Side-chain substitutions in a minibinder against 5-hydroxyisourate hydrolase

The starting design is a 90-residue minibinder that lays its strands and their connecting loops against 5-hydroxyisourate hydrolase.

Target sequence: MTDGFLTTHVLDTARGVPAAGMRVELFRLEGEGRTLVRSVQTNSDGRTDEPLVPKGELERGRYELLFSVGEYFGGSGTSDEPPFLDTVPIRFGISEPDSHYHVPLLASPYSYSTYRGS

Starting binder sequence: DKEKIKKLKDFIYELVDPEDVYEEDEFFDLKSKEKTRDAEDHKIKIFEKLEEIGFKDYSLELENFVFEGEPIANIILITRDKVFIVYYRN

Backbone model:
């Protein structure tokens, strides 16, 4: 039983608000492939209602969060086709499955930032 | 490092003189009264302050773009403990 869990939080830096309704997909990377673990949409606070991986389920390994930034901004604030940012993959490793991992995204139509949060 | 974070918060607040401030979790977000053209000068002053107080392990960026026909500027300062975002709008 591991004590760690995985969360995210998306902020829309073009509007200065939480990014509500953005599709976020979590994959486990194994060899040459990847396996979908979770698919959610962010809530009104730009978070997920439940951890992406709850306590007791976090495993050591390589992961990818895929943020559908282009879909989120589609039809507002930009007329680019295709959009400059379409999906944004953040690949990261989990080496301590007893630790909390928070992997947020700050996103605008033309730029993004991520970091290991708390 | 809490003392350095407090110094940064105080400095950025005085520099920006914001019309609105939002603080939750690791975020310290300020809505500047100033226009997008002032953001670059503010980034320089924030960098100078970080050097003055000997602050380490941060990322300081300025992003500029057009959104819904309006120019946008944001300063994003990411530290280990806090993320500062200053929004500039015309």
């Amino acid at each position: 039983m591991t004590d760690g869990f995985l969360t995210t939080h998306v902020l829309d830096t073009a509007r200065g608000v939480p990014a509500a309704g953005m599709r976020v997909e979590l994959f486990r990377l194994e060899g040459e492939g990847r396996t979908l673990v979770r698919s959610v949409q962010t809530n009104s606070d730009g978070r997920t209602d439940e951890p992406l991986v709850p306590k007791g389920e976090l495993e050591r390994g390589r992961y990818e969060l895929l943020f559908s930034v282009g879909e989120y901004f589609g039809g507002s604030g930009t007329s680019d086709e295709p959009p400059f940012l379409d999906t944004v993959p953040i690949r990261f490793g989990i080496s301590e499955p007893d630790s909390h991992y928070h992997v947020p995204l700050l996103a605008s139509p033309y730029s993004y930032s991520t970091y290991r949060g708390s | 490092d809490k003392e350095k974070i407090k110094k940064l918060k105080d400095f950025i607040y005085e520099l920006v003189d914001p019309e609105d401030v939002y603080e939750e979790d690791e975020f310290f977000d300020l809505k500047s009264k100033e226009k997008t053209r002032d953001a670059e000068d503010h980034k320089i002053k924030i960098f100078e302050k970080l050097e003055e107080i000997g602050f380490k392990d941060y990322s300081l960026e300025l992003e500029n773009f057009v959104f819904e026909g309006e120019p946008i500027a944001n300063i994003i300062l990411i530290t280990r403990d806090k993320v500062f975002i200053v929004y500039y709008r015309n």

Binder Phe27 rests on target His9, Leu11 and Leu106, while binder Phe65 and Phe67 cover the target loops around Ala14 and Pro109. Binder Asn74 and Arg89 hydrogen-bond to the backbone of the first of those loops. Nothing here is measured in a laboratory: the structures are predicted, and each effect is judged from the computed interface. All substitutions are in the binder, and each candidate is built on and compared with the current lead, initially the starting design.

Phe65Trp, in strand 3, is predicted to destabilize the complex. Both rings contact target Ala14 and Ser108, but tryptophan trades Tyr110 for Pro109. Nearby binder Glu63 loses its hydrogen bonds to target Thr13 and Ser108, suggesting that the larger ring disturbs its surroundings.

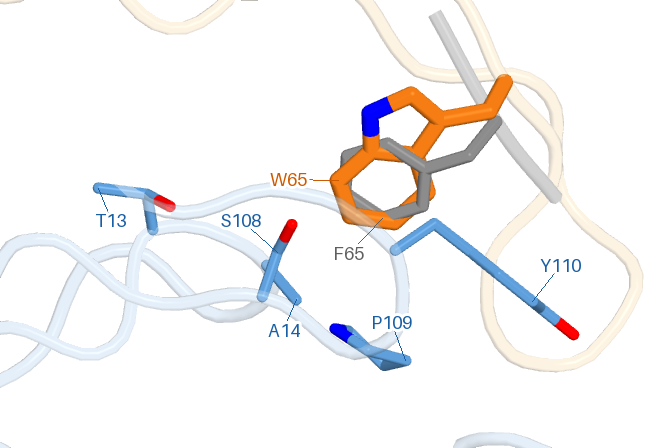
Phe65Trp beside target Ala14, Ser108, Pro109 and Tyr110, with the old side chain gray, the new one orange and target residues blue. The close-ups each come from a single predicted structure, whose polar contacts are dashed; a bond that most other predictions lack is treated as absent in the text.

Asp25Gly leaves the prediction about the same. Glycine removes this loop residue's salt bridge to target Arg47, so that charge pair appears dispensable.

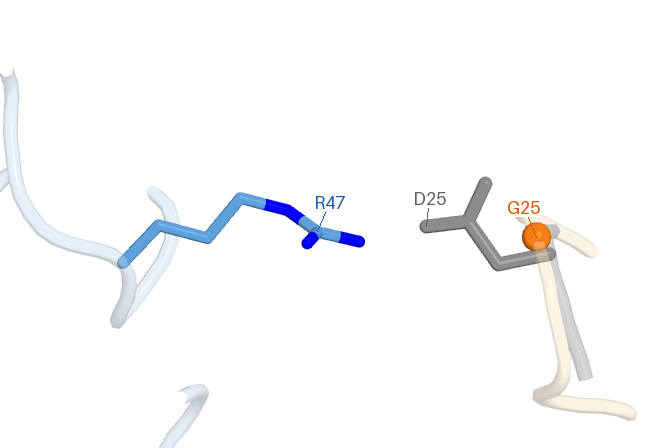
Asp25Gly with target Arg47.

Phe67Met gives a poorer predicted binder. The strand 3 phenylalanine spans target Ala14, Arg15, Phe73, Gly77 and Pro109, whereas methionine keeps only Ala14 and Pro109. The binder also shifts, and its Arg89 lets go of the target backbone. A flexible chain probably cannot replace the broad aromatic face.

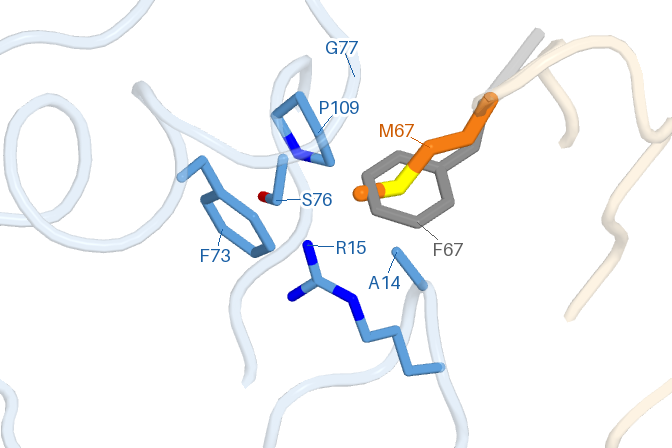
Phe67Met among target Ala14, Arg15, Phe73, Gly77 and Pro109.

Glu63Leu, also in strand 3, is predicted to be roughly neutral. Hydrogen bonds to target Thr13, Ser108 and Ser111 give way to a glancing contact with Ser111. The binder repositions, bringing its Phe28 onto target Leu11 and its Leu30 onto target Gly16, which may compensate.

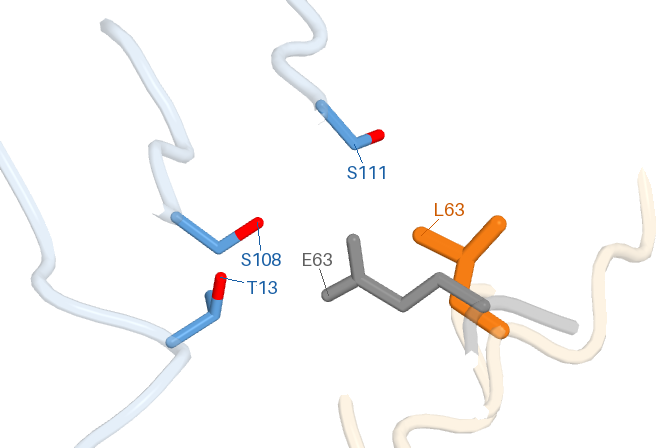
Glu63Leu with target Thr13, Ser108 and Ser111.

With Lys6Glu, the modelled interface fares much as before. Neither side chain in helix 1 makes a lasting contact with the target, consistent with a tolerated charge reversal.

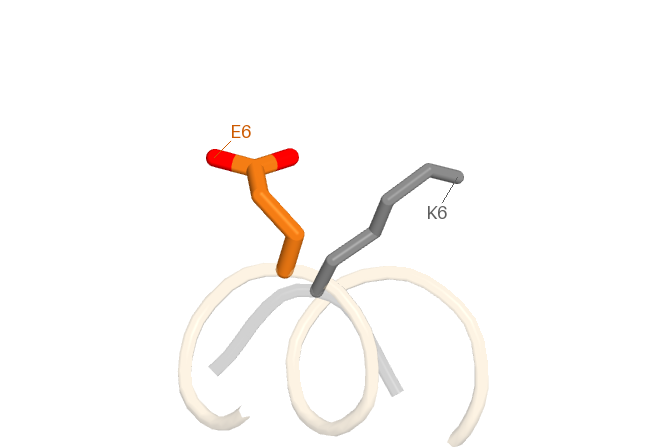
Lys6Glu, with no target residue near enough to show.

Ile85Leu/Tyr87Gln, in strand 5, is a predicted gain and becomes the current lead. Binder position 85 moves from target Leu106 to Leu11 and Thr13, while binder Ile78 and Val83 take up contact with Leu106. Where tyrosine lay against target Gly16, glutamine hydrogen-bonds to the backbone of Thr13 and Ala14. An amide suits exposed peptide groups, and this may outweigh the hydrogen bonds lost by binder Glu63 and Arg89. Neither substitution can be credited alone.

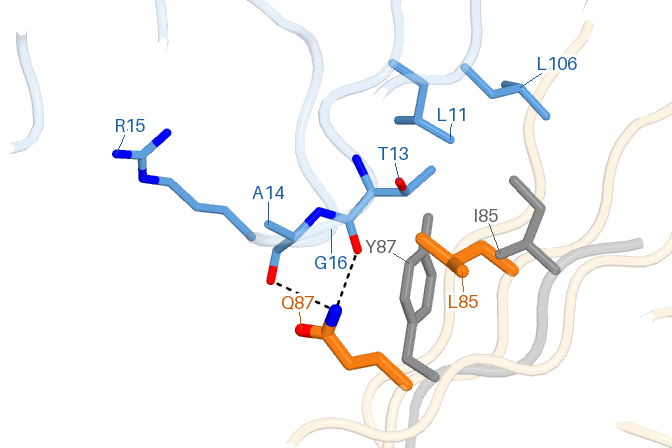
Ile85Leu/Tyr87Gln with target Leu11, Thr13, Ala14, Gly16 and Leu106.

Glu24Asp is predicted to stabilize the complex and is carried forward. The shorter loop residue gives up a salt bridge to target Arg47 and only brushes His9 and Asp45, while binder Phe27 gains contact with target Val10. The loop may seat that ring better, but the aspartate's own contacts do not explain the gain.

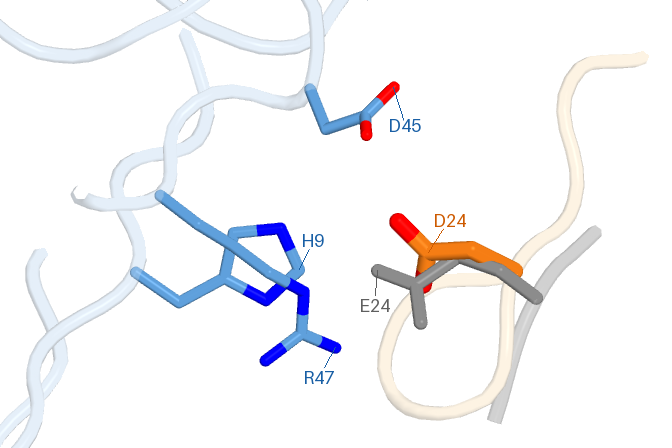
Glu24Asp near target His9, Asp45 and Arg47.

Arg37Lys/Phe65Leu brings a large predicted loss. The binder cannot be placed reliably, so its new contacts are unknown. In the current lead, Arg37 in helix 2 has no regular target partner, whereas Phe65 lies on target Ala14, Ser108 and Tyr110. Losing the ring is the likelier cause, although the pair does not isolate it.

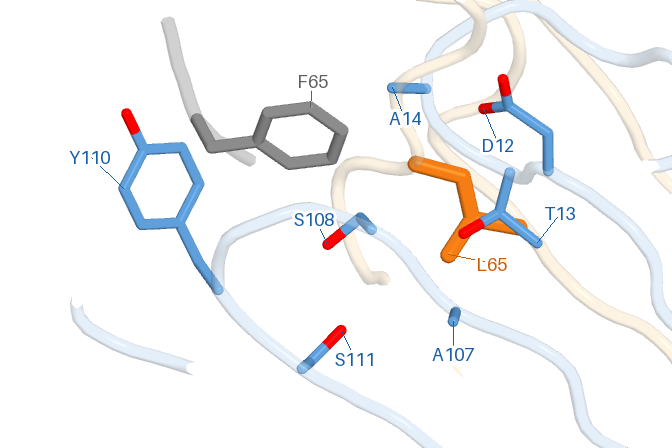
Phe65Leu, superimposed on the earlier design's pose, near target Ala14, Ser108 and Tyr110.

Arg80Glu makes little predicted difference. The loop arginine only grazes target Ser118 and glutamate has no persistent contact, so little seems to depend on this charge.

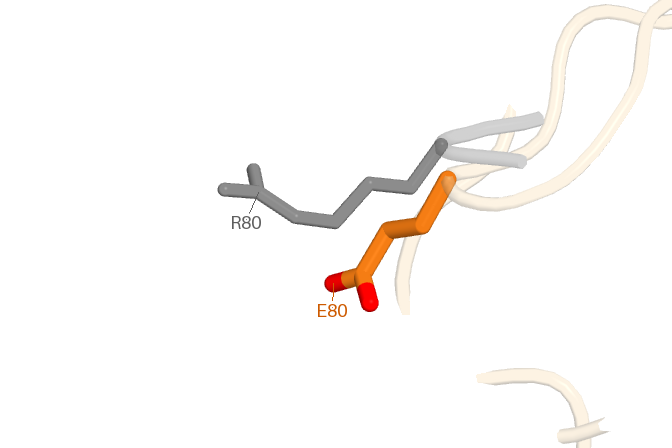
Arg80Glu, with no target residue within drawing range.

With Asn74Thr, the modelled interface deteriorates sharply. The strand 4 asparagine hydrogen-bonds to the backbone of target Thr13; threonine, probably too short to reach, does not. Binder Gln87 also loses its bond to target Ala14, suggesting that these polar contacts support one another.

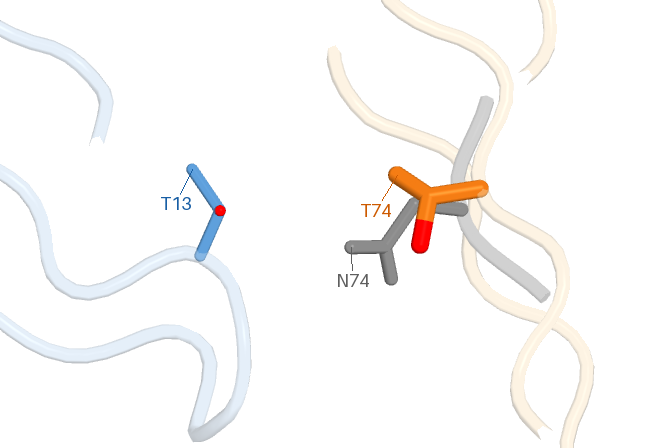
Asn74Thr beside target Thr13.

Asp24Val is a far poorer predicted binder. Only faint contacts with target His9 and Asp45 disappear at the position itself, but binder Glu26 loses its hydrogen bond to His9, and binder Phe27 and Asp29 lose target Val10 and Leu11, respectively. A branched, nonpolar residue may distort the loop leading into strand 2.

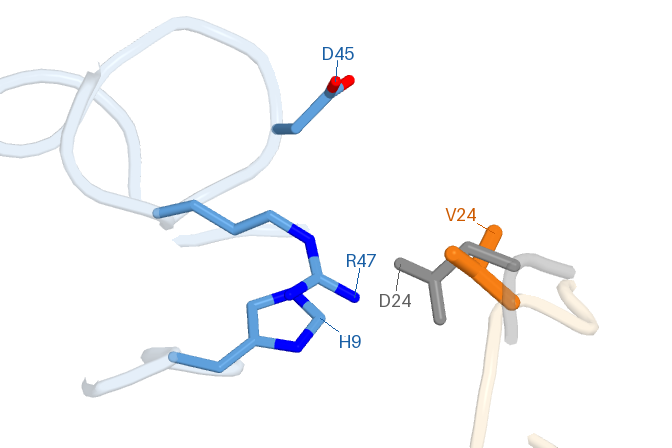
Asp24Val near target His9, Asp45 and Arg47.

Gln87Arg is predicted to destabilize the complex greatly. Arginine lies against target Arg15 and Gly16 instead of bonding to the backbone of Thr13 and Ala14, and binder Lys31 loses its backbone bond to Arg15. The long, charged side chain apparently fits this loop less well than a compact amide.

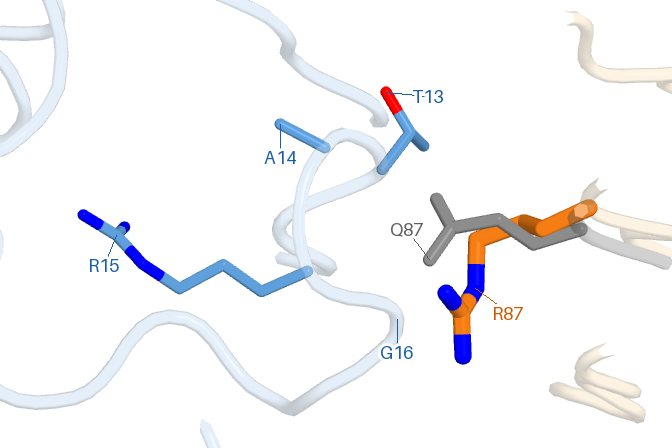
Gln87Arg along target Thr13, Ala14, Arg15 and Gly16.

Phe67Gln produces a large predicted loss. Packing against target Ala14, Arg15 and Pro109 dwindles to light contact, and target Phe73 is no longer reached. Together with the methionine result, this points to a need for a broad hydrophobic ring.

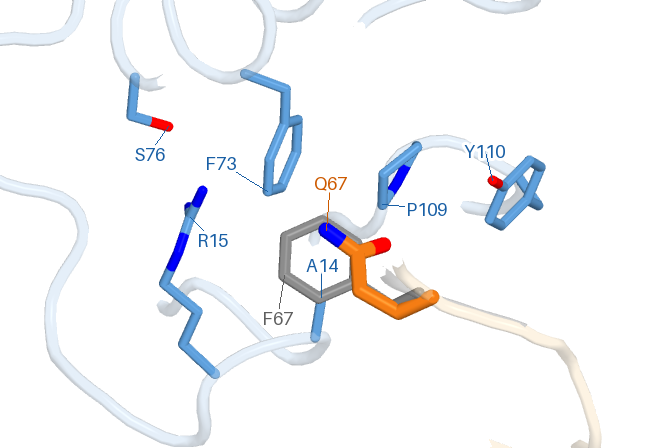
Phe67Gln with target Ala14, Arg15, Phe73 and Pro109.

For Tyr22Thr/Phe27Met, the modelled interface deteriorates markedly. Threonine in strand 1 loses the tyrosine's contact with target Pro18. In strand 2, methionine retains only target Leu11, where phenylalanine also covered His9, Val10 and Leu106. Reduced packing is a plausible cause, but the share of each substitution is unknown.

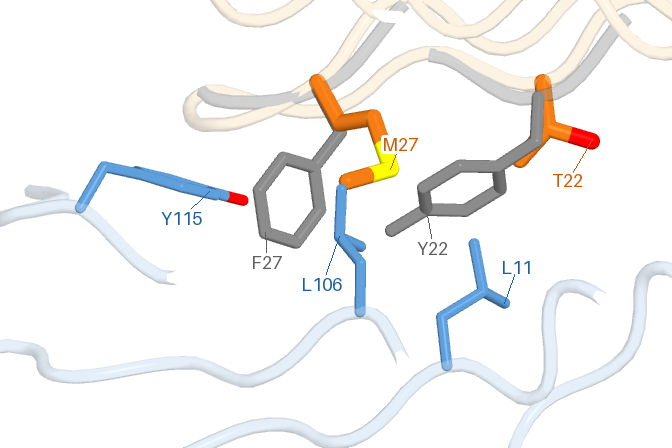
Tyr22Thr/Phe27Met, with the old binder superimposed on the new pose, near target Leu11, Leu106 and Tyr115.

Asp29Val gives a better predicted binder and becomes the current lead. Valine keeps the aspartate's contact with target Leu11 and adds Gly16, while binder Lys31 exchanges a backbone hydrogen bond to Gly16 for packing. Valine favors strands and is a more natural neighbor for leucine than a carboxylate is; either property may help in strand 2.

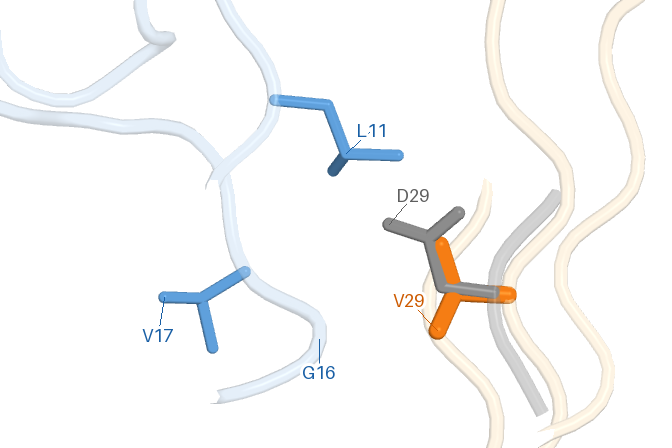
Asp29Val beside target Leu11, Gly16 and Val17.

Glu63Asp has no clear predicted effect and is not retained. Both acids hydrogen-bond to target Ser111, so the shorter reach seems sufficient.

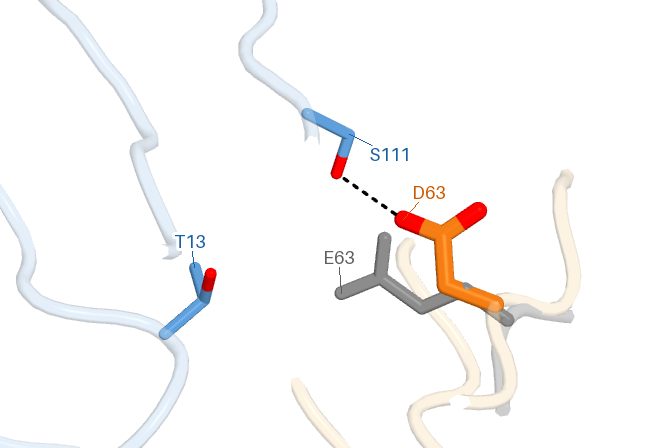
Glu63Asp with target Thr13 and Ser111.

The best design overall carries Glu24Asp/Asp29Val/Ile85Leu/Tyr87Gln. It is a far better predicted binder than the starting design, and its interface is modelled with confidence.

Final binder sequence: DKEKIKKLKDFIYELVDPEDVYEDDEFFVLKSKEKTRDAEDHKIKIFEKLEEIGFKDYSLELENFVFEGEPIANIILITRDKVFLVQYRN

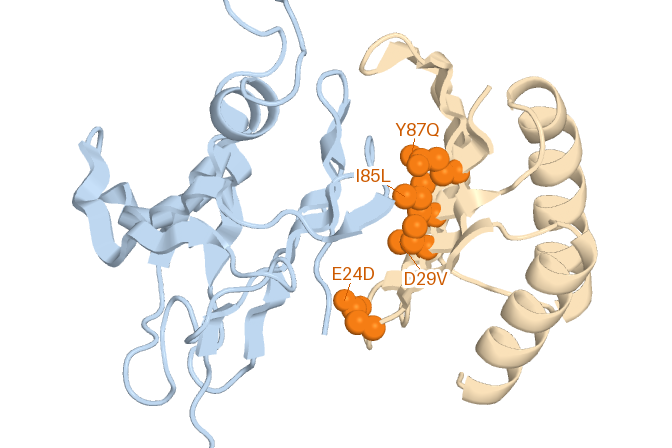
The whole final complex, with the target pale blue, the binder pale orange and side chains that differ from the start as orange spheres.

The predictions favor a binder that combines aromatic packing with hydrogen bonds to the target's Thr13 to Arg15 backbone. Binder Phe67 should cover target Ala14, Arg15, Phe73 and Pro109, with binder Phe65 beside it on target Ser108 and Tyr110. Binder Phe27 on the target's strands and Tyr22 on target Pro18 are also worth keeping, though they are tested only together. For the backbone bonds, the favored side chains are the amides of binder Asn74 and Gln87. Against target Leu11, the predictions prefer valine at binder position 29 and, as part of a pair with Gln87, leucine at 85. In the binder's loop, they prefer aspartate at 24.

They argue against tryptophan and probably leucine at binder position 65, methionine or glutamine at 67, threonine at 74, arginine at 87 and valine at 24. Binder positions 6, 25, 63 and 80 tolerate the substitutions tried, so a modelled salt bridge or hydrogen bond does not by itself show that a residue carries the interface.